Interviewer: The target is the YbjN domain-containing protein from Croceibacterium atlanticum: MLVKRLPIAAAMALAFAATPAMAQDGAECPAGLVCASEPQTVVDALERAGLEPELGTDDQGDPKIVGQHGNWTFNLFFYDCVDNADCKALQFEIAFNNDDGLNTLELANEWNRTKRFGQLSLGENDLLNFSYDVTAVGGLTQDNFADVADWWIVLLDGLSDFFMDHGA

The starting binder is: MRLTSAERLAALDSDDPISQAMRAVLEHRIEAEAAGVDPRENSPAQAPPPSGIMSIKDAARIKLAQMDEDELDEALRRILARLAR

A model of the two together, with the target as the first chain:
Amino acid sequence: MLVKRLPIAAAMALAFAATPAMAQDGAECPAGLVCASEPQTVVDALERAGLEPELGTDDQGDPKIVGQHGNWTFNLFFYDCVDNADCKALQFEIAFNNDDGLNTLELANEWNRTKRFGQLSLGENDLLNFSYDVTAVGGLTQDNFADVADWWIVLLDGLSDFFMDHGA
Amino acid sequence: MRLTSAERLAALDSDDPISQAMRAVLEHRIEAEAAGVDPRENSPAQAPPPSGIMSIKDAARIKLAQMDEDELDEALRRILARLAR
């Protein structure tokens, strides 16, 4: 006689209330948000910021956007992807070659010690990379992402001034 | 108080890459002014490099070419101050 376990069936109904059906649903983008998991939402938000986005893919098959500001061409890379989708992070990036010999560790460190958000680094062949990373788990509000895009614009404009002040 | 493009060009006496960028912008502006056209429209100084990947000099040139006269005077002043160190 296992009837003593029937009160447990009522407790099992309460256990349903205790298990989150939560969706750690990083794949779905809530309506109205800007999500790395849904690249078109990022494209639309960048278009509103005037950054002229064009959606494509990188060499690994992950989403990638190419944008423009002041006749400078930049990349927006998508990171923390699963099977080339469901991405959780973004990186704005632009690179500069060393044809004029101006790319030095000292130049990069001067930016990095005095400026917020964006970073300079030297890569192979003294390629100078400028990057700005944004975590996007769960999506950003439109106002939050508009501020992200505005910061990228401020950073690119500040970088051009920085090159003129330090580029010799 | 504003310098002409020719006066700005005459103030540049260095061949460092940033001075080269400013010189390219000013030479085009002198030509555009002589031709009676807007020096900021269709400027070859705003064009990306043929390779598509900029140097710092290219990036500076593109920015300088977009400046109005007050901005350009300030940029020139800052370049000359840096070179005088």
């Amino acid at each position: 006689m296992l009837v003593k376990r029937l009160p447990i069936a009522a407790a099992m109904a309460l256990a349903f209330a205790a298990t989150p059906a939560m969706a750690q649903d990083g794949a779905e983008c809530p309506a109205g948000l800007v999500c790395a998991s849904e690249p078109q939402t990022v494209v639309d938000a960048l278009e509103r910021a005037g950054l002229e986005p064009e959606l494509g893919t990188d060499d690994q098959g992950d989403p990638k956007i190419v944008g423009q500001h002041g006749n400078w061409t930049f990349n927006l890379f998508f990171y923390d992807c699963v099977d080339n989708a469901d991405c959780k992070a973004l990186q704005f990036e632009i690179a500069f070659n060393n044809d004029d010999g101006l790319n030095t560790l000292e130049l990069a460190n001067e930016w990095n010690r005095t400026k917020r958000f964006g970073q300079l680094s030297l890569g192979e062949n003294d390629l100078l990379n400028f990057s700005y990373d944004v975590t996007a788990v769960g999506g950003l509000t439109q106002d939050n992402f508009a501020d992200v895009a505005d910061w990228w614009i401020v950073l690119l404009d500040g970088l051009s001034d920085f090159f003129m002040d330090h580029g010799a | 108080m504003r310098l002409t493009s020719a006066e700005r060009l005459a103030a540049l006496d260095s061949d460092d890459p940033i001075s080269q960028a400013m010189r390219a912008v000013l030479e085009h502006r002198i030509e555009a002014e002589a031709a009676g056209v807007d020096p900021r429209e269709n400027s070859p100084a705003q064009a990306p490099p043929p390779s598509g990947i900029m140097s710092i000099k290219d990036a500076a040139r593109i920015k300088l070419a977009q400046m109005d006269e007050d901005e350009l005077d300030e940029a020139l002043r800052r370049i000359l101050a840096r070179l005088a160190r």

Designer: Every structure and binding outcome here is predicted, and nothing is measured.

Interviewer: In the first trial, what does swapping the binder's Ile62 to Tyr and Leu64 to His do to affinity?

Designer: It sharply lowers predicted affinity. Both sit in helix 3. Tyr62 keeps the target's Asn71 but loses Trp72, and His64 puts a polar ring against the target's hydrophobic Met164. Either could be a poor fit, and neither swap is kept.

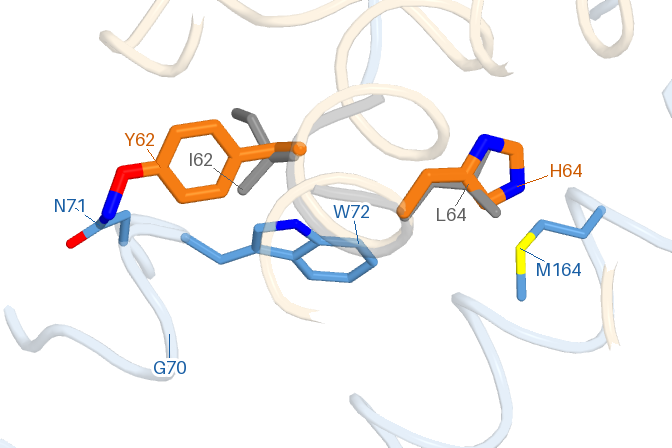
Ile62 to Tyr and Leu64 to His near target Asn71, Trp72 and Met164, with old side chains gray, new ones orange and target residues blue. Dashes in these pictures mark polar contacts in a single prediction; a bond that most other predictions lack is treated as absent in the text.

Interviewer: How do Ala24 to Met, Ala45 to Gln, Ser55 to Thr and Ile62 to Met alter the interaction?

Designer: They leave it about the same in the model. Binder positions 24 and 45 make no lasting contact. Thr55 trades a hydrogen bond to the target's Asp100 for packing against Asp99 and Asp100, while Met62 loses Trp72, so that loss alone seems tolerable. The start remains the parent sequence.

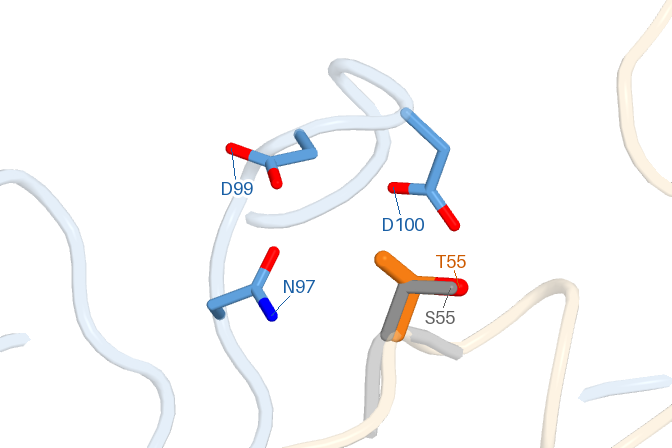
Ser55 to Thr beside target Asp99 and Asp100.

Interviewer: Do Lys63 to Glu and Arg82 to Lys hurt binding?

Designer: Yes, they hurt predicted binding and are dropped. Glu63 gains a hydrogen bond to the target's Trp72 but forfeits the salt bridge to Asp157. In helix 4, Lys82 still bonds to the target backbone at Asp165, but no longer at Met164. An acid probably suits this acidic target helix poorly.

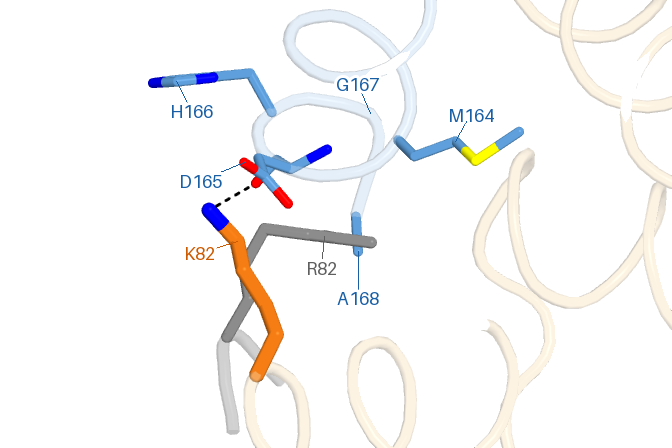
Arg82 to Lys beside target Met164 and Asp165.

Interviewer: Characterise the outcome of Ile18 to Val, Ile56 to Ser, Ala59 to Val and Arg85 to Val.

Designer: Badly impaired binding is predicted, so the parent sequence stands. Ile56 in helix 3 rests against the target's Leu102, Leu128 and Phe163, whereas small, polar serine reaches only Phe163. Val59 loses a backbone hydrogen bond to Trp72. Positions 18 and 85 change little, which suggests helix 3 is responsible.

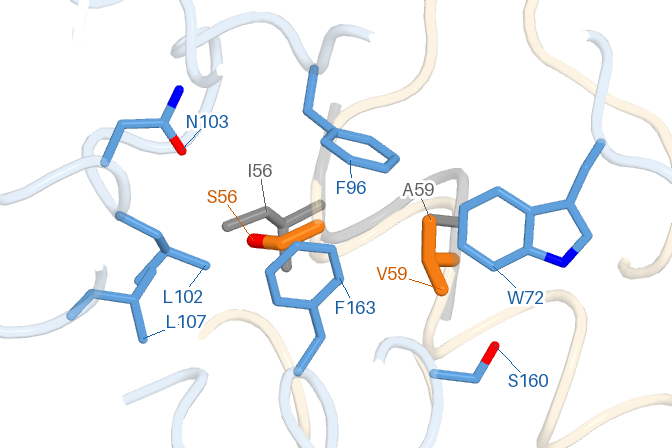
Ala59 to Val and Ile56 to Ser near target Trp72, Leu102 and Phe163.

Interviewer: Are Gln46 to Ala and Ala60 to Ser enhancing, neutral or detrimental?

Designer: Enhancing, by prediction, and both enter the parent sequence. The loop at 46 now hydrogen-bonds to the target's Asn71 through its backbone instead of a side chain. Ser60 grazes Phe163 where alanine grazed Met164. These small changes don't explain the gain.

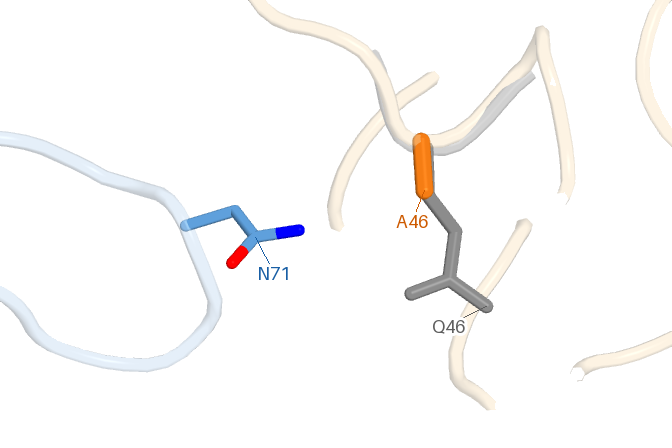
Gln46 to Ala beside target Asn71.

Interviewer: What do Ile56 to Leu, Ala59 to Asn, Arg78 to Ala and Arg82 to Gln do to affinity?

Designer: Predicted affinity falls steeply, the binder shifts position, and nothing is kept. Leu56 exchanges the target's Leu128 for Phe96, and Asn59 leaves Trp72 and Phe96 to bond with Ser160. Positions 78 and 82 both disengage, removing Arg78's salt bridges to Asp161 and Asp165. Any of these could contribute.

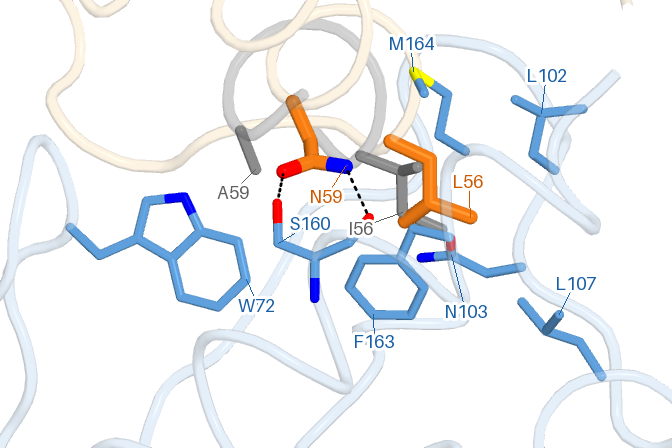
Ile56 to Leu and Ala59 to Asn near target Trp72, Leu102, Ser160 and Phe163.

Interviewer: How do Met54 to Ala and Ser55 to Thr alter the interaction?

Designer: The modelled interaction is greatly diminished, and both are discarded. Ala54 keeps the loop's backbone bond to the target's Asn97 but loses methionine's packing against Trp72 and Phe96. Thr55 again gives up the Asp100 hydrogen bond. Threonine was tolerated earlier, so the cost may come from alanine or from the pairing.

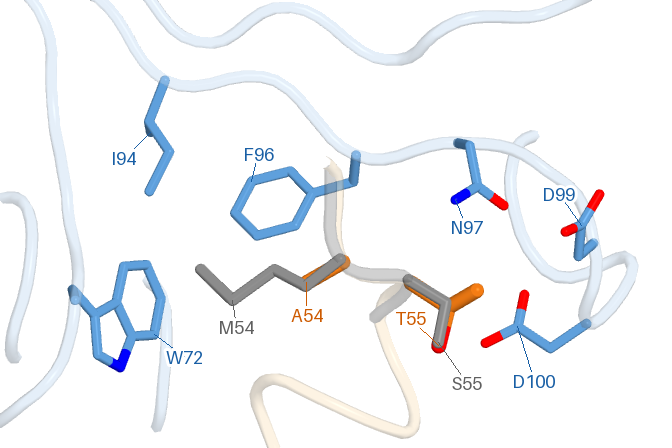
Met54 to Ala and Ser55 to Thr near target Trp72, Phe96, Asn97 and Asp100.

Interviewer: Do Ile53 to Leu, Ser55 to Gln, Lys63 to Tyr and Ile79 to Gln hurt binding?

Designer: Yes, severely in the prediction, so they are rejected. The old residues touched the target's Phe96 and Asn97, Asp100, Asp157 and Met164, respectively. Tyrosine cannot replace a salt bridge, and glutamine is a polar substitute for Ile79, but the variant has no reliable placement from which to identify a cause.

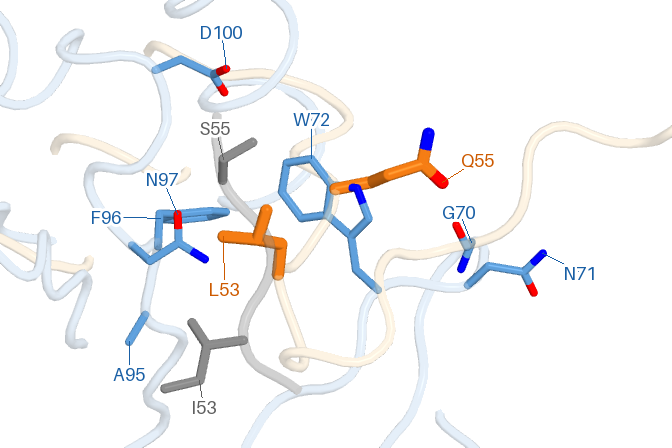
Ile53 to Leu and Ser55 to Gln, laid onto the parent sequence's pose, near target Phe96, Asn97 and Asp100.

Interviewer: Characterise the outcome of Ile56 to Gln, Ile62 to Leu, Arg78 to Glu and Arg85 to Glu.

Designer: Heavily impaired predicted binding, leaving the parent sequence unchanged. Gln56 finds hydrogen bonds to the target's Asp100, Leu102 and Asn103 but loses Leu128. Leu62 loses Trp72, and position 85 stays out of contact. Glu78 replaces salt bridges with a negative charge near Asp165. Repulsion and poorer hydrophobic packing plausibly outweigh the new bonds.

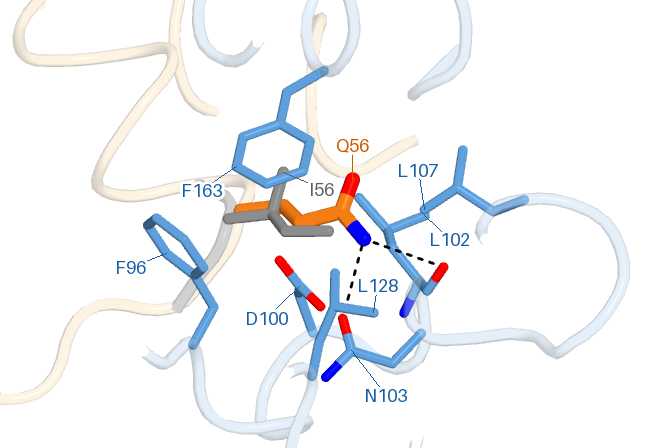
Ile56 to Gln among target Leu102, Asn103, Leu128 and Phe163.

Interviewer: How would you classify Ile53 to Arg with Gln66 to Glu?

Designer: Neutral in the prediction, so neither is adopted here. Arg53 keeps the backbone bond to the target's Asn97 and extends to Ala95 and Leu127. Glu66, in helix 3, hydrogen-bonds to Asn71 instead of Gly70, while the binder's Ala46 lets go of Asn71. The gains and losses may cancel.

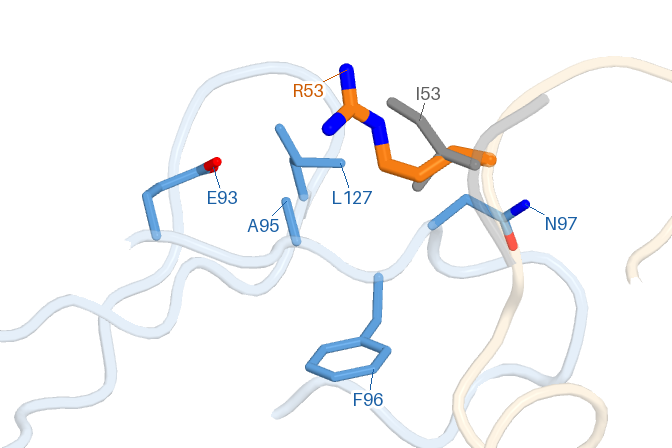
Ile53 to Arg near target Ala95, Phe96, Asn97 and Leu127.

Interviewer: What do Ile53 to Arg, Met54 to Ala, Ile62 to Met and Gln66 to Glu do to affinity?

Designer: They raise predicted affinity, and all four join the parent sequence. Arg53 reaches the target's Leu127, Ala54 keeps only its backbone bond to Asn97, and Met62 and Glu66 both hydrogen-bond to Asn71. The swaps at 54 and 62 are what distinguish this from the previous trial. Ala54 fared badly alongside Thr55, so its effect probably depends on its neighbours.

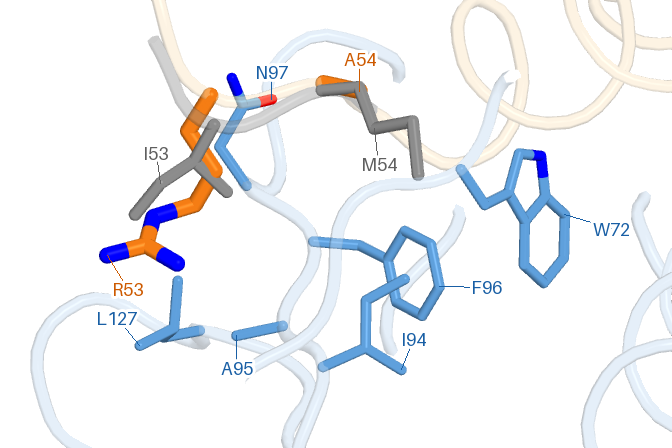
Ile53 to Arg and Met54 to Ala near target Trp72, Phe96, Asn97 and Leu127.

Interviewer: How do Arg53 to Val, Ala54 to Lys, Lys57 to Glu and Glu66 to Gln alter the interaction?

Designer: It is diminished in the model, and none is retained. Lys54 adds packing against the target's Ile94 and Phe96, but Val53 loses Leu127 and Gln66 loses the hydrogen bonds to Asn71. Glu57 turns a salt bridge with Asp100 into a meeting of like charges, a likely contributor.

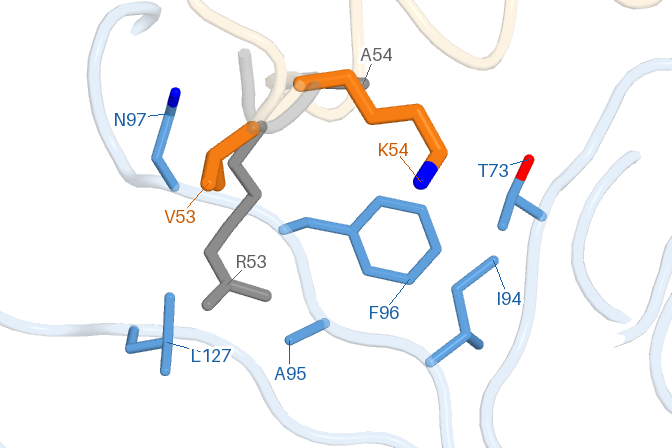
Arg53 to Val and Ala54 to Lys near target Ile94, Phe96, Asn97 and Leu127.

Interviewer: Do Ala46 to Phe, Ala59 to Glu, Glu66 to Ala and Arg82 to Gly hurt binding?

Designer: Yes, predicted binding suffers greatly, and the parent sequence stays. Phe46 and Ala66 make no stable contact. Glu59 bonds to the target's Trp72 but brings a charge against aromatic rings. Gly82 only brushes Asp165, where arginine lay along Asp165, His166 and Gly167. The damage may be shared.

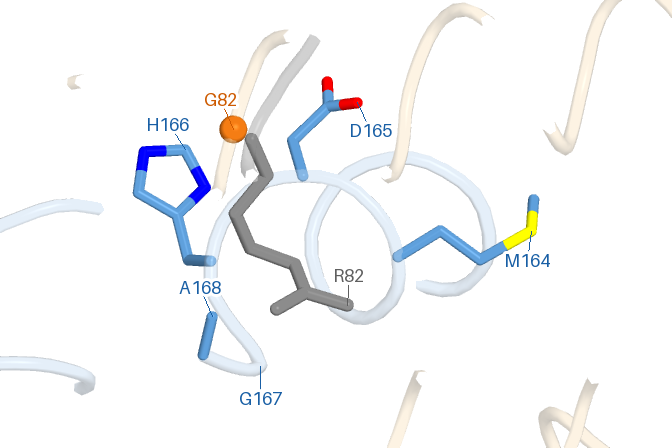
Arg82 to Gly beside target Asp165, His166 and Gly167.

Interviewer: Characterise the outcome of Ile18 to Leu and Ala59 to Asn.

Designer: Much weaker binding is predicted, and both are set aside. Leu18, in helix 2, exchanges the target's Leu102 for Ala168, and the binder's neighbouring Pro17 loses Asp100. Asn59 bonds to Trp72 and Ser160 but gives up alanine's packing against Trp72. Position 59 may have little room for more than a methyl group.

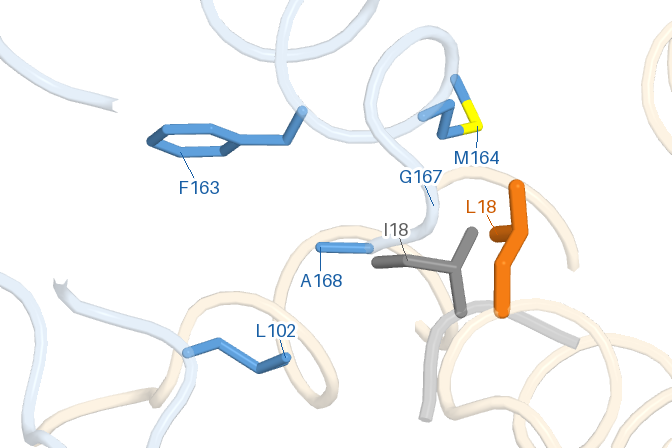
Ile18 to Leu near target Leu102, Met164, Gly167 and Ala168.

Interviewer: How would you classify Ile18 to Val, Arg53 to Ala, Arg78 to Gln and Arg82 to Tyr?

Designer: Strongly detrimental by prediction, so none carries forward. Val18 loses the target's Leu102, and Ala53 loses Leu127. Uncharged Gln78 abandons Asp161 and Asp165. Tyr82 preserves arginine's packing but not its bond to the Met164 backbone, which suggests bulk alone is insufficient there.

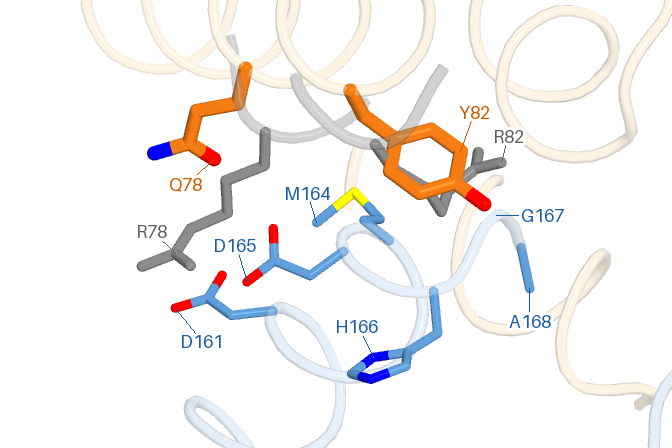
Arg82 to Tyr and Arg78 to Gln near target Asp161, Met164 and Asp165.

Interviewer: What do Ile18 to Lys and Ile79 to Val do to affinity?

Designer: They lower predicted affinity drastically and are dropped. Both isoleucines rested against the target's Met164, with Ile18 also touching Leu102. Adding charge and trimming a side chain could spoil that hydrophobic patch, but the variant cannot be placed with confidence, so this is conjecture.

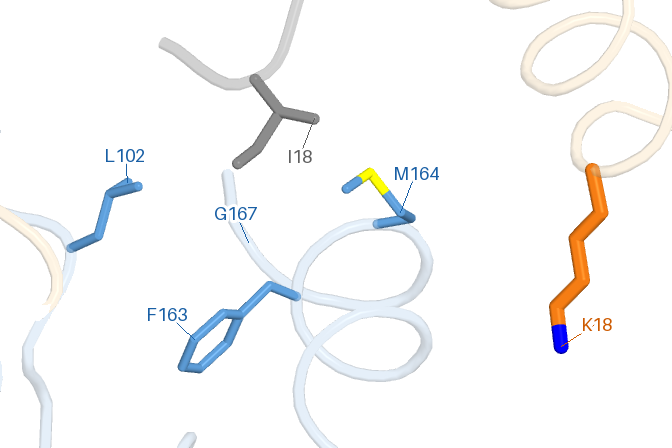
Ile18 to Lys, laid onto the parent sequence's pose, near target Leu102 and Met164.

Interviewer: How do Ala54 to Thr and Ala59 to Leu alter the interaction?

Designer: The predicted interaction is much diminished, and neither is kept. Thr54 holds the same backbone bond to the target's Asn97. Leu59 adds Phe163 but loses the backbone bond to Trp72, and the binder's Glu66 slips from Gly70. The larger side chain may wedge helix 3 away.

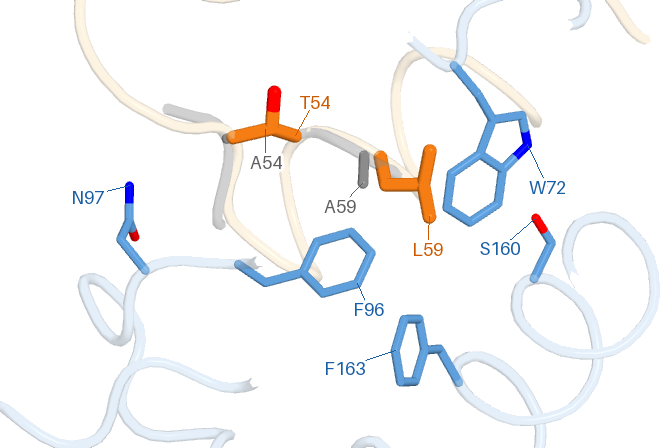
Ala59 to Leu and Ala54 to Thr near target Trp72, Phe96, Asn97 and Phe163.

Interviewer: Which design comes out best overall?

Designer: The one combining Gln46 to Ala, Ile53 to Arg, Met54 to Ala, Ala60 to Ser, Ile62 to Met and Gln66 to Glu. It has a confidently modelled interface and is predicted to bind better than the start: MRLTSAERLAALDSDDPISQAMRAVLEHRIEAEAAGVDPRENSPAAAPPPSGRASIKDASRMKLAEMDEDELDEALRRILARLAR

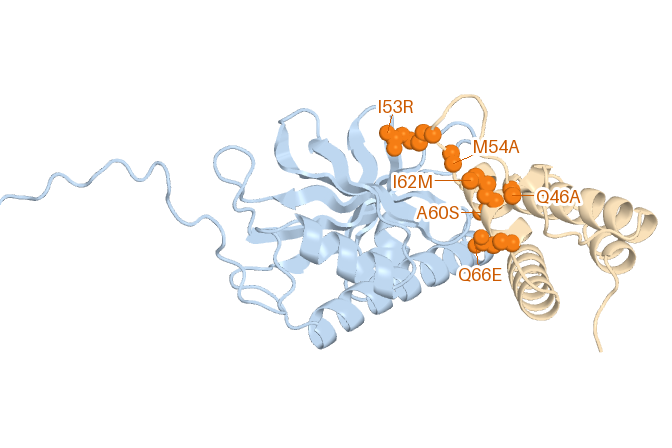
The final complex, with the target pale blue, the binder pale orange and side chains that differ from the start as orange spheres.

Interviewer: What does this target want from a binder?

Designer: The predictions favor a hydrophobic centre: binder Ile56 against the target's Leu102, Leu128 and Phe163, a small Ala59 against Trp72 and Phe96, and Ile18, Leu64 and Ile79 around Met164. They favor positive charges facing the target's acids: Lys57 at Asp100, Lys63 at Asp157, and Arg78 at Asp161 and Asp165, with Arg82 bonding to the nearby backbone. At the edges, the binder backbone at 53 and 54 holds Asn97, while Met62 and Glu66 engage Asn71.

Since swaps always came in groups, these preferences are inferred. The predictions argue against enlarging position 59, putting polar side chains at 18, 56 or 79, and removing or reversing those positive charges.